# Substitutions in a nanobody against a Kingella oralis antitoxin

The target was the Xre-family antitoxin component of a toxin-antitoxin system from Kingella oralis.

Target sequence: MATRKATMPPLKPIRNEAEYRAALAVLSRFFDSNPDAASQESSDYHEALAALVEQYEAAHYPINDRP

Starting nanobody, numbered sequentially: QVQLVESGGGSVQAGGSLRLSCAASGNILSGYAIGWFRQAPGKEREGVAALRPFSGKTYYADSVKGRFTVSLDNAKNTVYLQMNSLKPEDTALYYCAAAPWESPPYFFREDSYDYWGQGTQVTVSA

The two are predicted to dock like this:
């Protein structure tokens, strides 16, 4: 059994700013760590996480509607 | 260290088309959002279009939706802004800009972007 655990959070809807910023940090670190060398599982995870991030952004950071 | 270089600006008659290029260095396309902004004389700089290169998700200001298309060429590390059906109101200095993933995603706010090109002029004659 592997003794080293990934610290990547489970994939689930992002519900608040703290979870959003944590997801951004995980994505930023993935892109900084040479994503071409990432396993397929890691690449798939980060693609899914990016989709969840973008869903939160669509709900909380509208593009065309500035106050 | 992100470097952005715009090109493709010029003069065109109303109804014409231009394609702007934003050539990037490093790993910018996988780890950043790319925004296109423009500033007409005497006006505030405004967001026009944006792209998250990793997902391919695109965003457009209402004023250009249906006329402008942003796209990506991974092999050349370059983002394009295809501008069709140009109007005199589109005359402006056009900039590309890059924001890292950890920035809040105000895609059309200039203070969200850390890196900027020098701009390329687009002039649309009536």
């Amino acid at each position: 059994m592997a003794t080293r655990k990934a610290t990547m959070p489970p994939l689930k809807p992002i519900r608040n700013e703290a979870e959003y910023r944590a997801a951004l940090a995980v994505l930023s670190r993935f892109f900084d760590s040479n994503p071409d060398a990432a396993s397929q599982e890691s690449s798939d995870y980060h693609e899914a996480l990016a989709a969840l991030v973008e869903q939160y952004e669509a709900a909380h950071y509208p593009i065309n509607d500035r106050p | 260290q992100v470097q952005l270089v715009e090109s493709g600006g010029g003069s065109v008659q109303a109804g014409g088309s231009l394609r702007l290029s934003c050539a990037a260095s490093g790993n910018i396309l996988s780890g950043y959002a790319i925004g296109w902004f423009r500033q007409a004389p005497g006006k505030e700089r405004e967001g026009v279009a944006a792209l998250r290169p990793f997902s391919g998700k695109t965003y457009y200001a209402d004023s250009v939706k249906g006329r402008f298309t942003v796209s990506l060429d991974n092999a050349k590390n370059t983002v394009y802004l295809q501008m069709n059906s140009l109007k005199p109101e589109d005359t402006a200095l056009y900039y590309c800009a890059a924001a890292p993933w950890e920035s809040p995603p105000y895609f059309f706010r200039e203070d969200s972007y850390d890196y900027w090109g020098q701009g390329t002029q687009v002039t649309v004659s009536a």

All structures and effects described here came from computation, and none was measured experimentally.

## 1. W101M/F107I

W101M/F107I, both in CDR3, was predicted to impair binding relative to the starting nanobody, the initial baseline. W101 had rested against target L27, F31 and A50, and F107 against target I63. The smaller side chains may have covered these hydrophobic surfaces less well, but the candidate could not be placed reliably on the target.

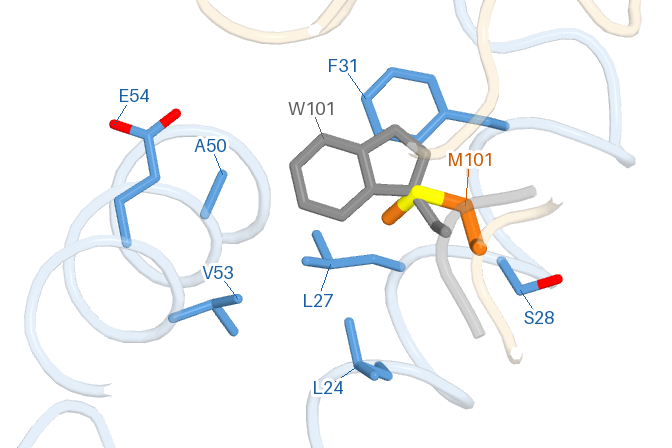
W101M is shown near target L27, F31 and A50, with the old side chain gray, the new one orange and target residues blue. Only one of the repeated predictions is pictured each time, with dashes for its possible hydrogen bonds; the text goes by what most predictions agree on, which may be fewer bonds.

## 2. E102N/P105Y

Predicted binding diminished with E102N/P105Y. In the baseline's CDR3, E102 hydrogen-bonded to target S28 and P105 lay against target Y61. The new arrangement was uncertain, though asparagine's shorter reach or tyrosine's bulk could have disturbed the loop's fit.

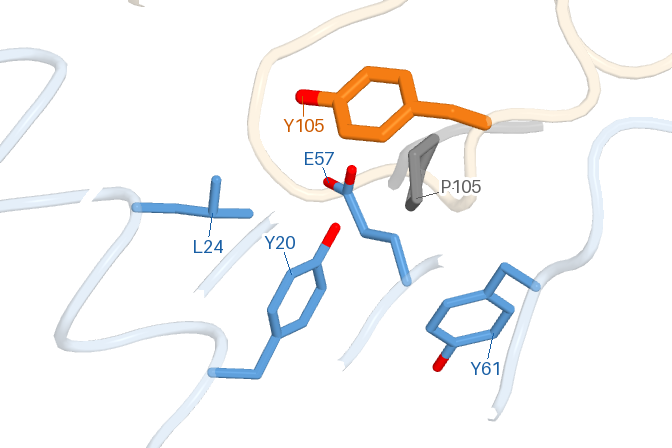
P105Y is shown beside target Y20, L24, E57 and Y61.

## 3. R52S/F54Y

The CDR2 pair R52S/F54Y was predicted to impair binding. R52 had formed a salt bridge with target E57, while F54 sat among target F31, H46, E47 and A50. No dependable complex emerged, but serine could not have supplied the charge for that bridge.

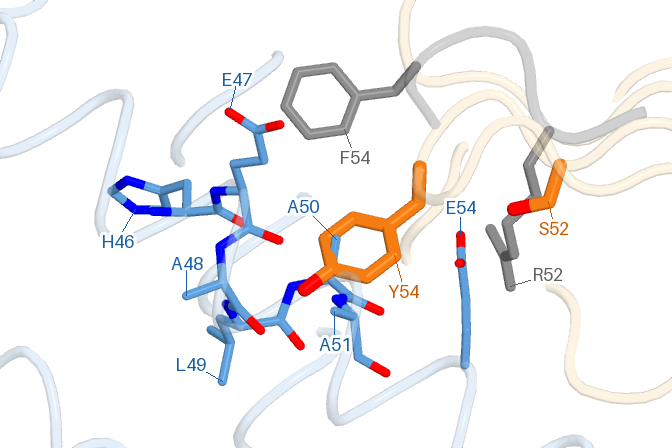
R52S/F54Y is overlaid on the baseline pose near target H46, E47, A50 and E54.

## 4. F54Y/F107Y

F54Y/F107Y was expected to diminish binding. Each substitution added a hydroxyl to a contacting ring, one near target F31 and the other at target I63. Burying an unpartnered hydroxyl is costly, a possible explanation that the uncertain model could not confirm.

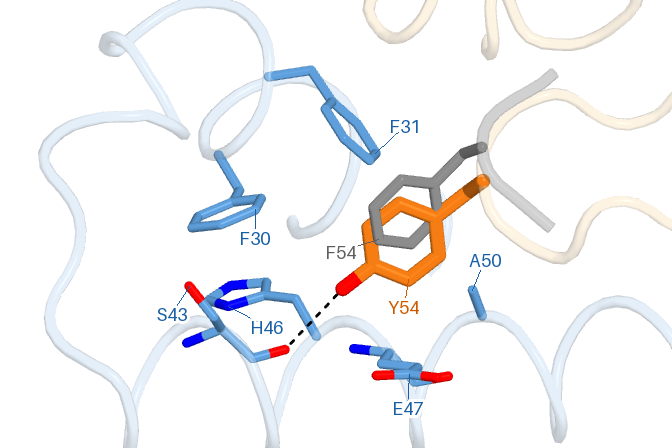
F54Y is shown among target F30, F31, H46, E47 and A50.

## 5. F54I/F108E

Computed binding was impaired by F54I/F108E. The candidate, which had no well-defined placement, removed the CDR2 ring beside target F31 and put a charge where CDR3's F108 had met target I63. Either could have spoiled a nonpolar contact.

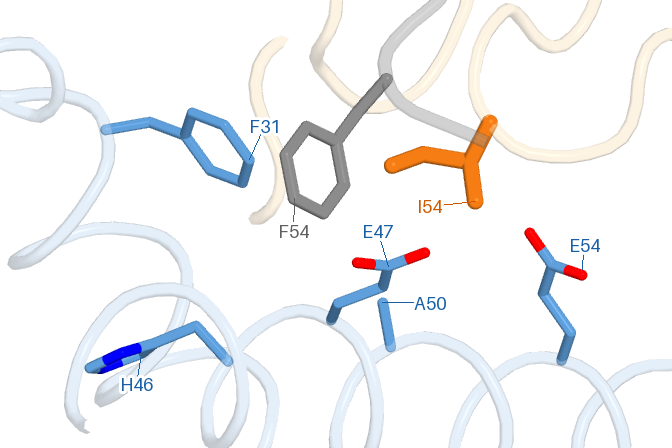
F54I is shown with target F31, H46, E47 and A50.

## 6. R52K/E102M

R52K/E102M was predicted to diminish binding. Lysine kept the positive charge that had paired with target E57, whereas methionine gave up the carboxylate that had bonded to target S28. Without a trustworthy structure, the cause remained open.

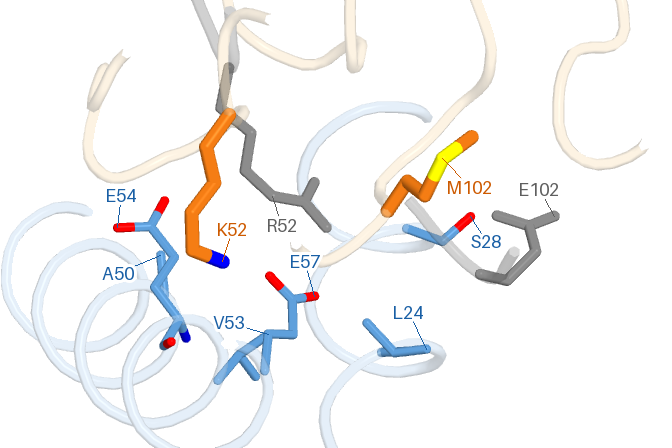
R52K/E102M is superimposed on the baseline pose near target S28, E54 and E57.

## 7. E102D/P105G

E102D/P105G impaired modelled binding. Aspartate shortened the side chain reaching target S28, and glycine removed the ring beside target Y61. CDR3 may have loosened, although its new contacts could not be established.

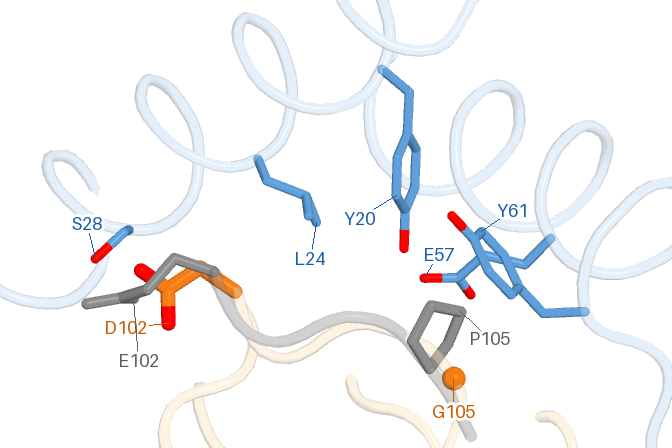
E102D/P105G is shown with target Y20, S28, E57 and Y61.

## 8. S30G/F108Y

Binding was predicted to diminish with S30G/F108Y. S30 in CDR1 had only grazed target F31, while F108 leaned on target I63. Added flexibility or a hydroxyl beside that isoleucine might have been responsible, but the geometry was unresolved.

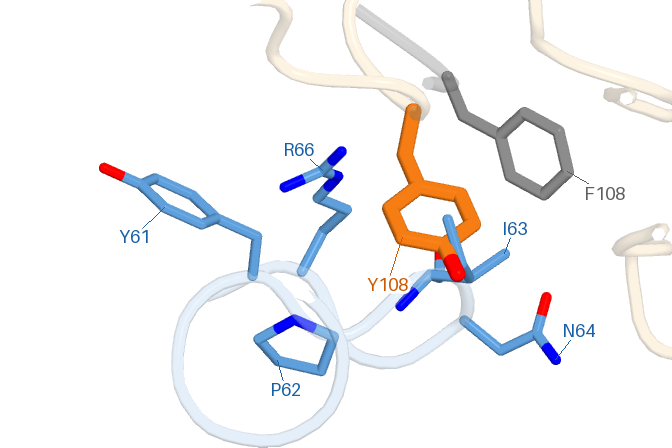
F108Y is overlaid on the baseline pose near target Y61, I63 and R66.

## 9. E102G/F107V

E102G/F107V was predicted to impair binding, leaving the starting nanobody as the baseline. It deleted the side chain bonded to target S28 and shrank one covering target I63. Lost contact surface was a plausible cause, though no reliable placement supported it.

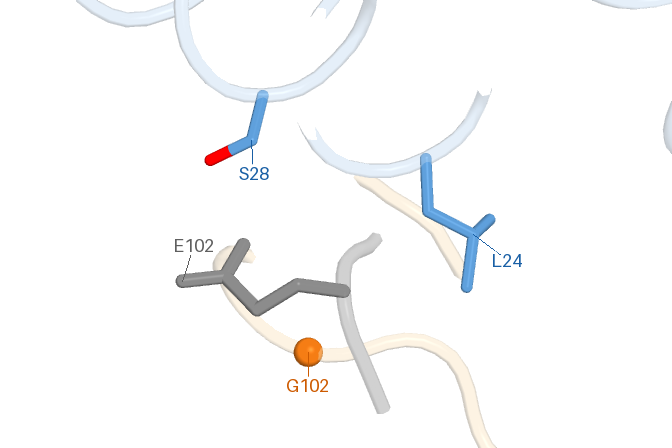
E102G is laid onto the baseline pose beside target L24 and S28.

## 10. K57T/R109G

K57T/R109G was predicted to boost binding greatly and became the baseline. In CDR2, K57 had simply rested against target E54, whereas T57 hydrogen-bonded to it. A short hydroxyl side chain may have suited this carboxylate better than a flexible lysine, despite lysine's complementary charge. CDR3 position 109 made no persistent target contact before or after, but an indirect contribution from glycine could not be excluded.

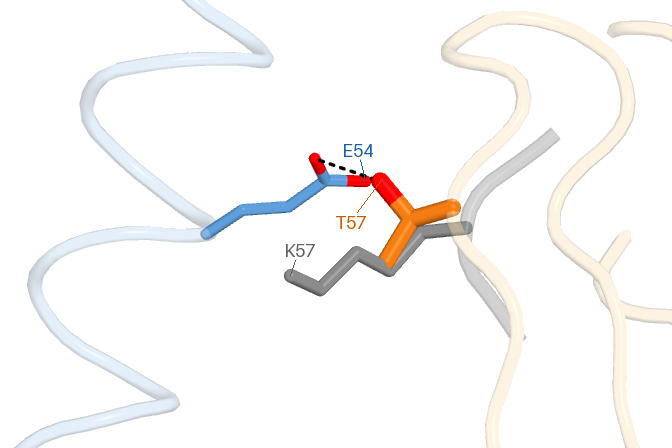
K57T is shown beside target E54.

## 11. T57K/F107Y

T57K/F107Y sharply diminished predicted binding. It removed the hydroxyl bonded to target E54 and added one near target I63, and the complex became uncertain. Since G109 remained, the result was consistent with T57 mattering, although F107Y could also have contributed.

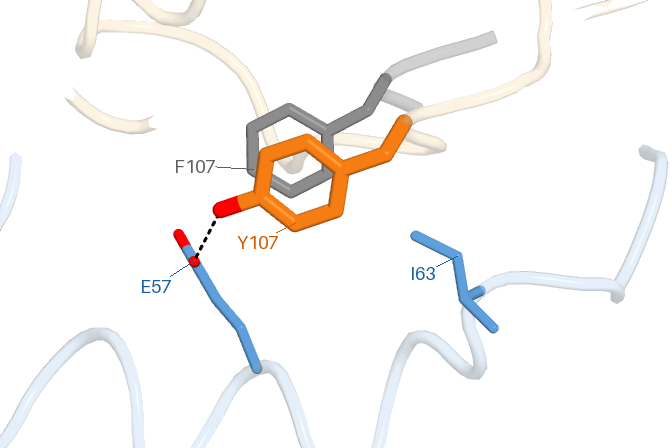
F107Y is shown with target E57 and I63.

## 12. G31D/P105W

G31D/P105W was predicted to impair binding severely. The nanobody's G31, in CDR1, had brushed target F31, and P105 had fitted against target E57 and Y61. A charge beside phenylalanine or an oversized indole could have been unfavorable, but the model was too uncertain to tell.

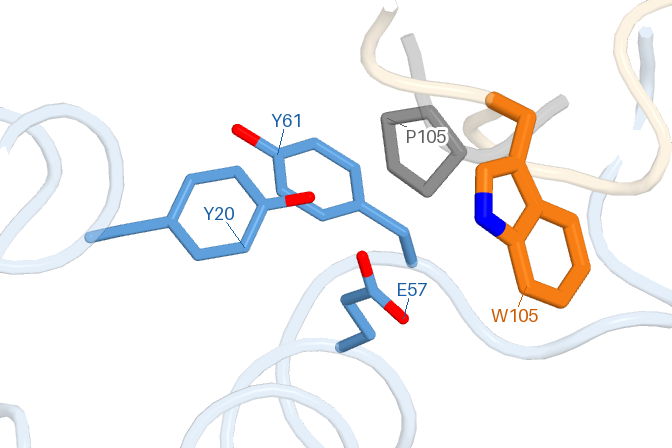
P105W is shown near target Y20, E57 and Y61.

## 13. S55T/P105G

S55T/P105G was predicted to improve binding, and both substitutions were carried forward. T55 in CDR2 kept serine's hydrogen bond to target E54 and added packing against it, plausibly through the extra methyl group. G105 traded proline's contacts with target E57 and Y61 for a backbone hydrogen bond to target Y20, while the nanobody's P104 took up contact with Y61. The two contributions could not be separated.

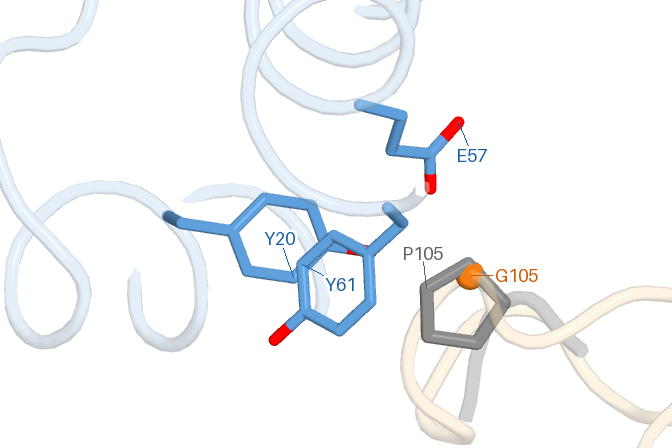
P105G is shown beside target Y20, E57 and Y61.

## 14. G31V/G105Y

Modelled binding was greatly diminished by G31V/G105Y. Both glycines gave way to bulky residues, one near target F31 and the other where the backbone had bonded to target Y20. Crowding or backbone strain seemed possible, though the new contacts were undetermined.

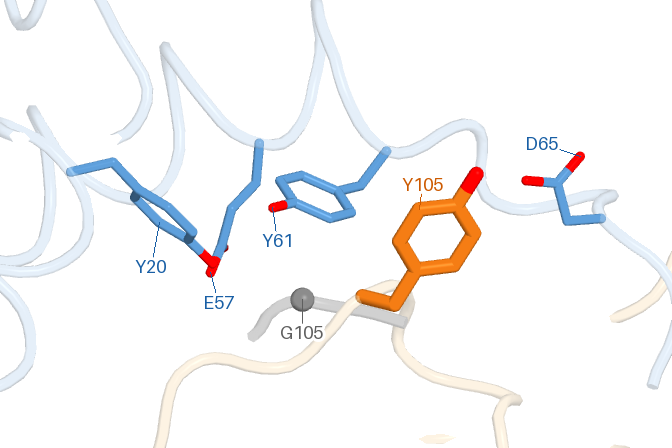
G105Y is overlaid on the baseline pose near target Y20, E57, Y61 and D65.

## 15. S30A/Y59L

S30A/Y59L was predicted to impair binding. A30 skimmed target F31 as serine had, and L59 in CDR2 still met target I63. The nanobody's W101 gained contacts with target V53 and E54, while its P104 lost target Y61. Leucine may have covered I63 less well than tyrosine, but the contacts gave no clear explanation.

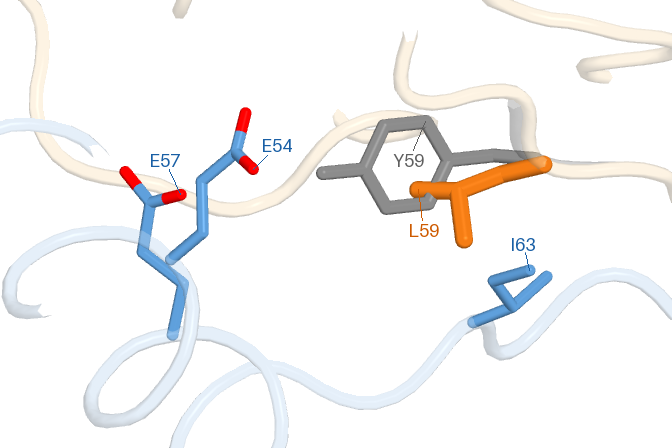
Y59L is shown with target E54, E57 and I63.

## 16. Y106I/F107K

The CDR3 pair Y106I/F107K strongly impaired predicted binding. Y106 had lain against target Y61, and F107 against target E57 and I63. Afterwards, I106 only grazed I63, and K107 scarcely reached Y61 and I63. The nanobody's P104 gained target R21, but its D62 came near the like-charged target D65. Lost aromatic packing, perhaps compounded by repulsion, was the likely cause.

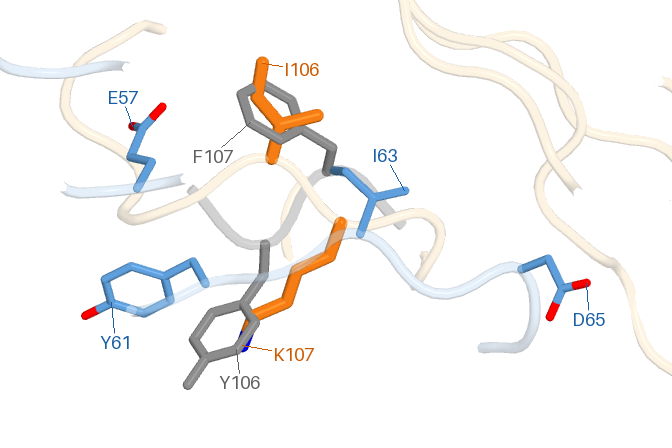
Y106I/F107K is shown near target E57, Y61, I63 and D65.

## 17. A33R/G105P

A33R/G105P was predicted to boost binding and became the baseline. The restored proline gave up the backbone bond to target Y20 and regained target E57 and Y61, as the nanobody's P104 left Y61. Its N27 gained a hydrogen bond to target D36, and W101 added target L24 and V53.

CDR1 position 33 had no stable target contact as either residue, so any effect was presumably indirect, perhaps through attraction to this acidic surface. Since swaps in both directions at position 105 accompanied gains, neither proline nor glycine was shown to be superior.

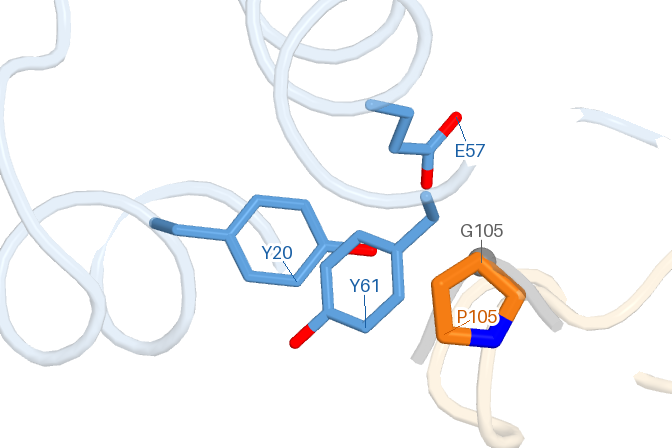
G105P is shown with target Y20, E57 and Y61.

## 18. R52L/P105R

R52L/P105R was predicted to diminish binding markedly. R52 had formed salt bridges with target E54 and E57, whereas L52 made no lasting contact. R105 replaced proline's packing with glancing contacts to target Y20 and Y61. The nanobody shifted, separating N27 from target D36 and W101 from target L24 and V53. A new salt bridge between its R33 and target E57 apparently did not compensate.

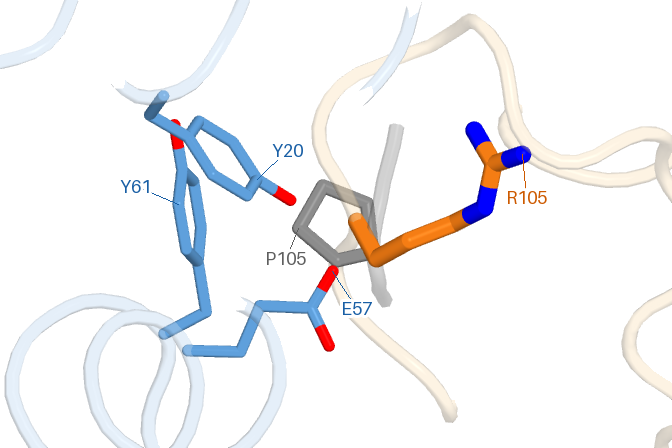
P105R is shown near target Y20, E57 and Y61.

## 19. R52K/F108V

R52K/F108V left predicted binding essentially unchanged and was not retained. K52 preserved the salt bridges to target E54 and E57, and V108 still met target I63. The nanobody's F107 gained target E57, while N27 lost target D36 and Y106 lost target R66. Keeping the charge and the hydrophobic contact seemed sufficient in this background.

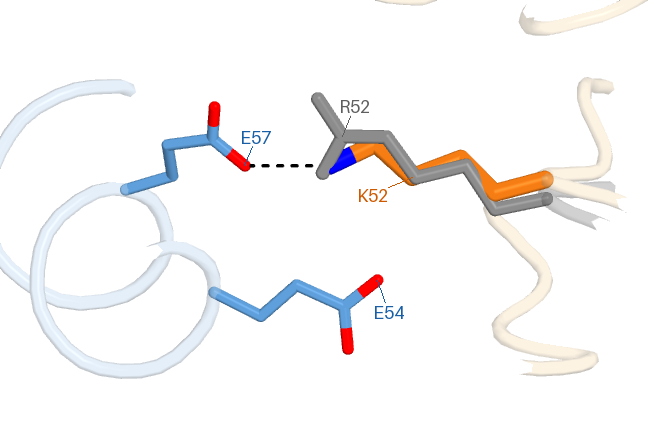
R52K is shown beside target E54 and E57.

## The resulting design and what the target favors

The best design was candidate 17, which carried A33R/S55T/K57T/R109G. Its interface was modelled confidently, and it was predicted to bind far better than the starting nanobody.

Final sequence: QVQLVESGGGSVQAGGSLRLSCAASGNILSGYRIGWFRQAPGKEREGVAALRPFTGTTYYADSVKGRFTVSLDNAKNTVYLQMNSLKPEDTALYYCAAAPWESPPYFFGEDSYDYWGQGTQVTVSA

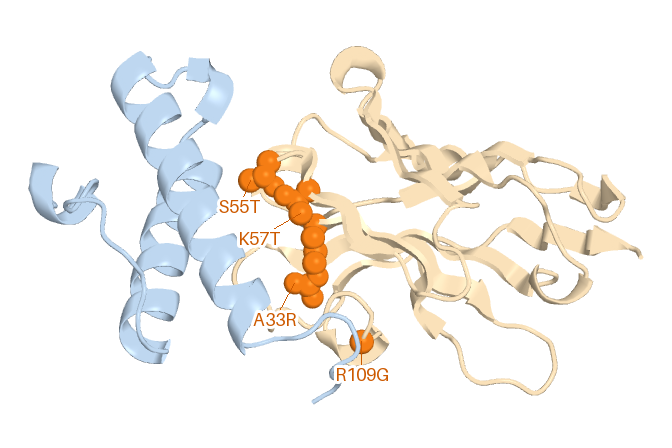
The final complex is shown with the target pale blue, the nanobody pale orange and side chains that differ from the start as orange spheres.

In CDR2, the predictions favored a positive charge at position 52 facing target E54 and E57, with threonines at 55 and 57 hydrogen-bonding to E54. They also favored keeping the nanobody's F54 and W101, whose rings covered the helical surface around target F31 and A50.

Along the target's loop around Y61 and I63, the preferred nanobody residues were aromatics at 59, 106 and 107 and a hydrophobic side chain at 108, where valine appeared tolerable. Position 105 did best with a compact proline or glycine.

The predictions argued against bulky residues at 105, an uncharged residue at 52, smaller replacements for the other contacting aromatics, and added hydroxyls or charges at 54, 107 or 108. Because every candidate carried two substitutions, each of these single-position preferences remained an inference.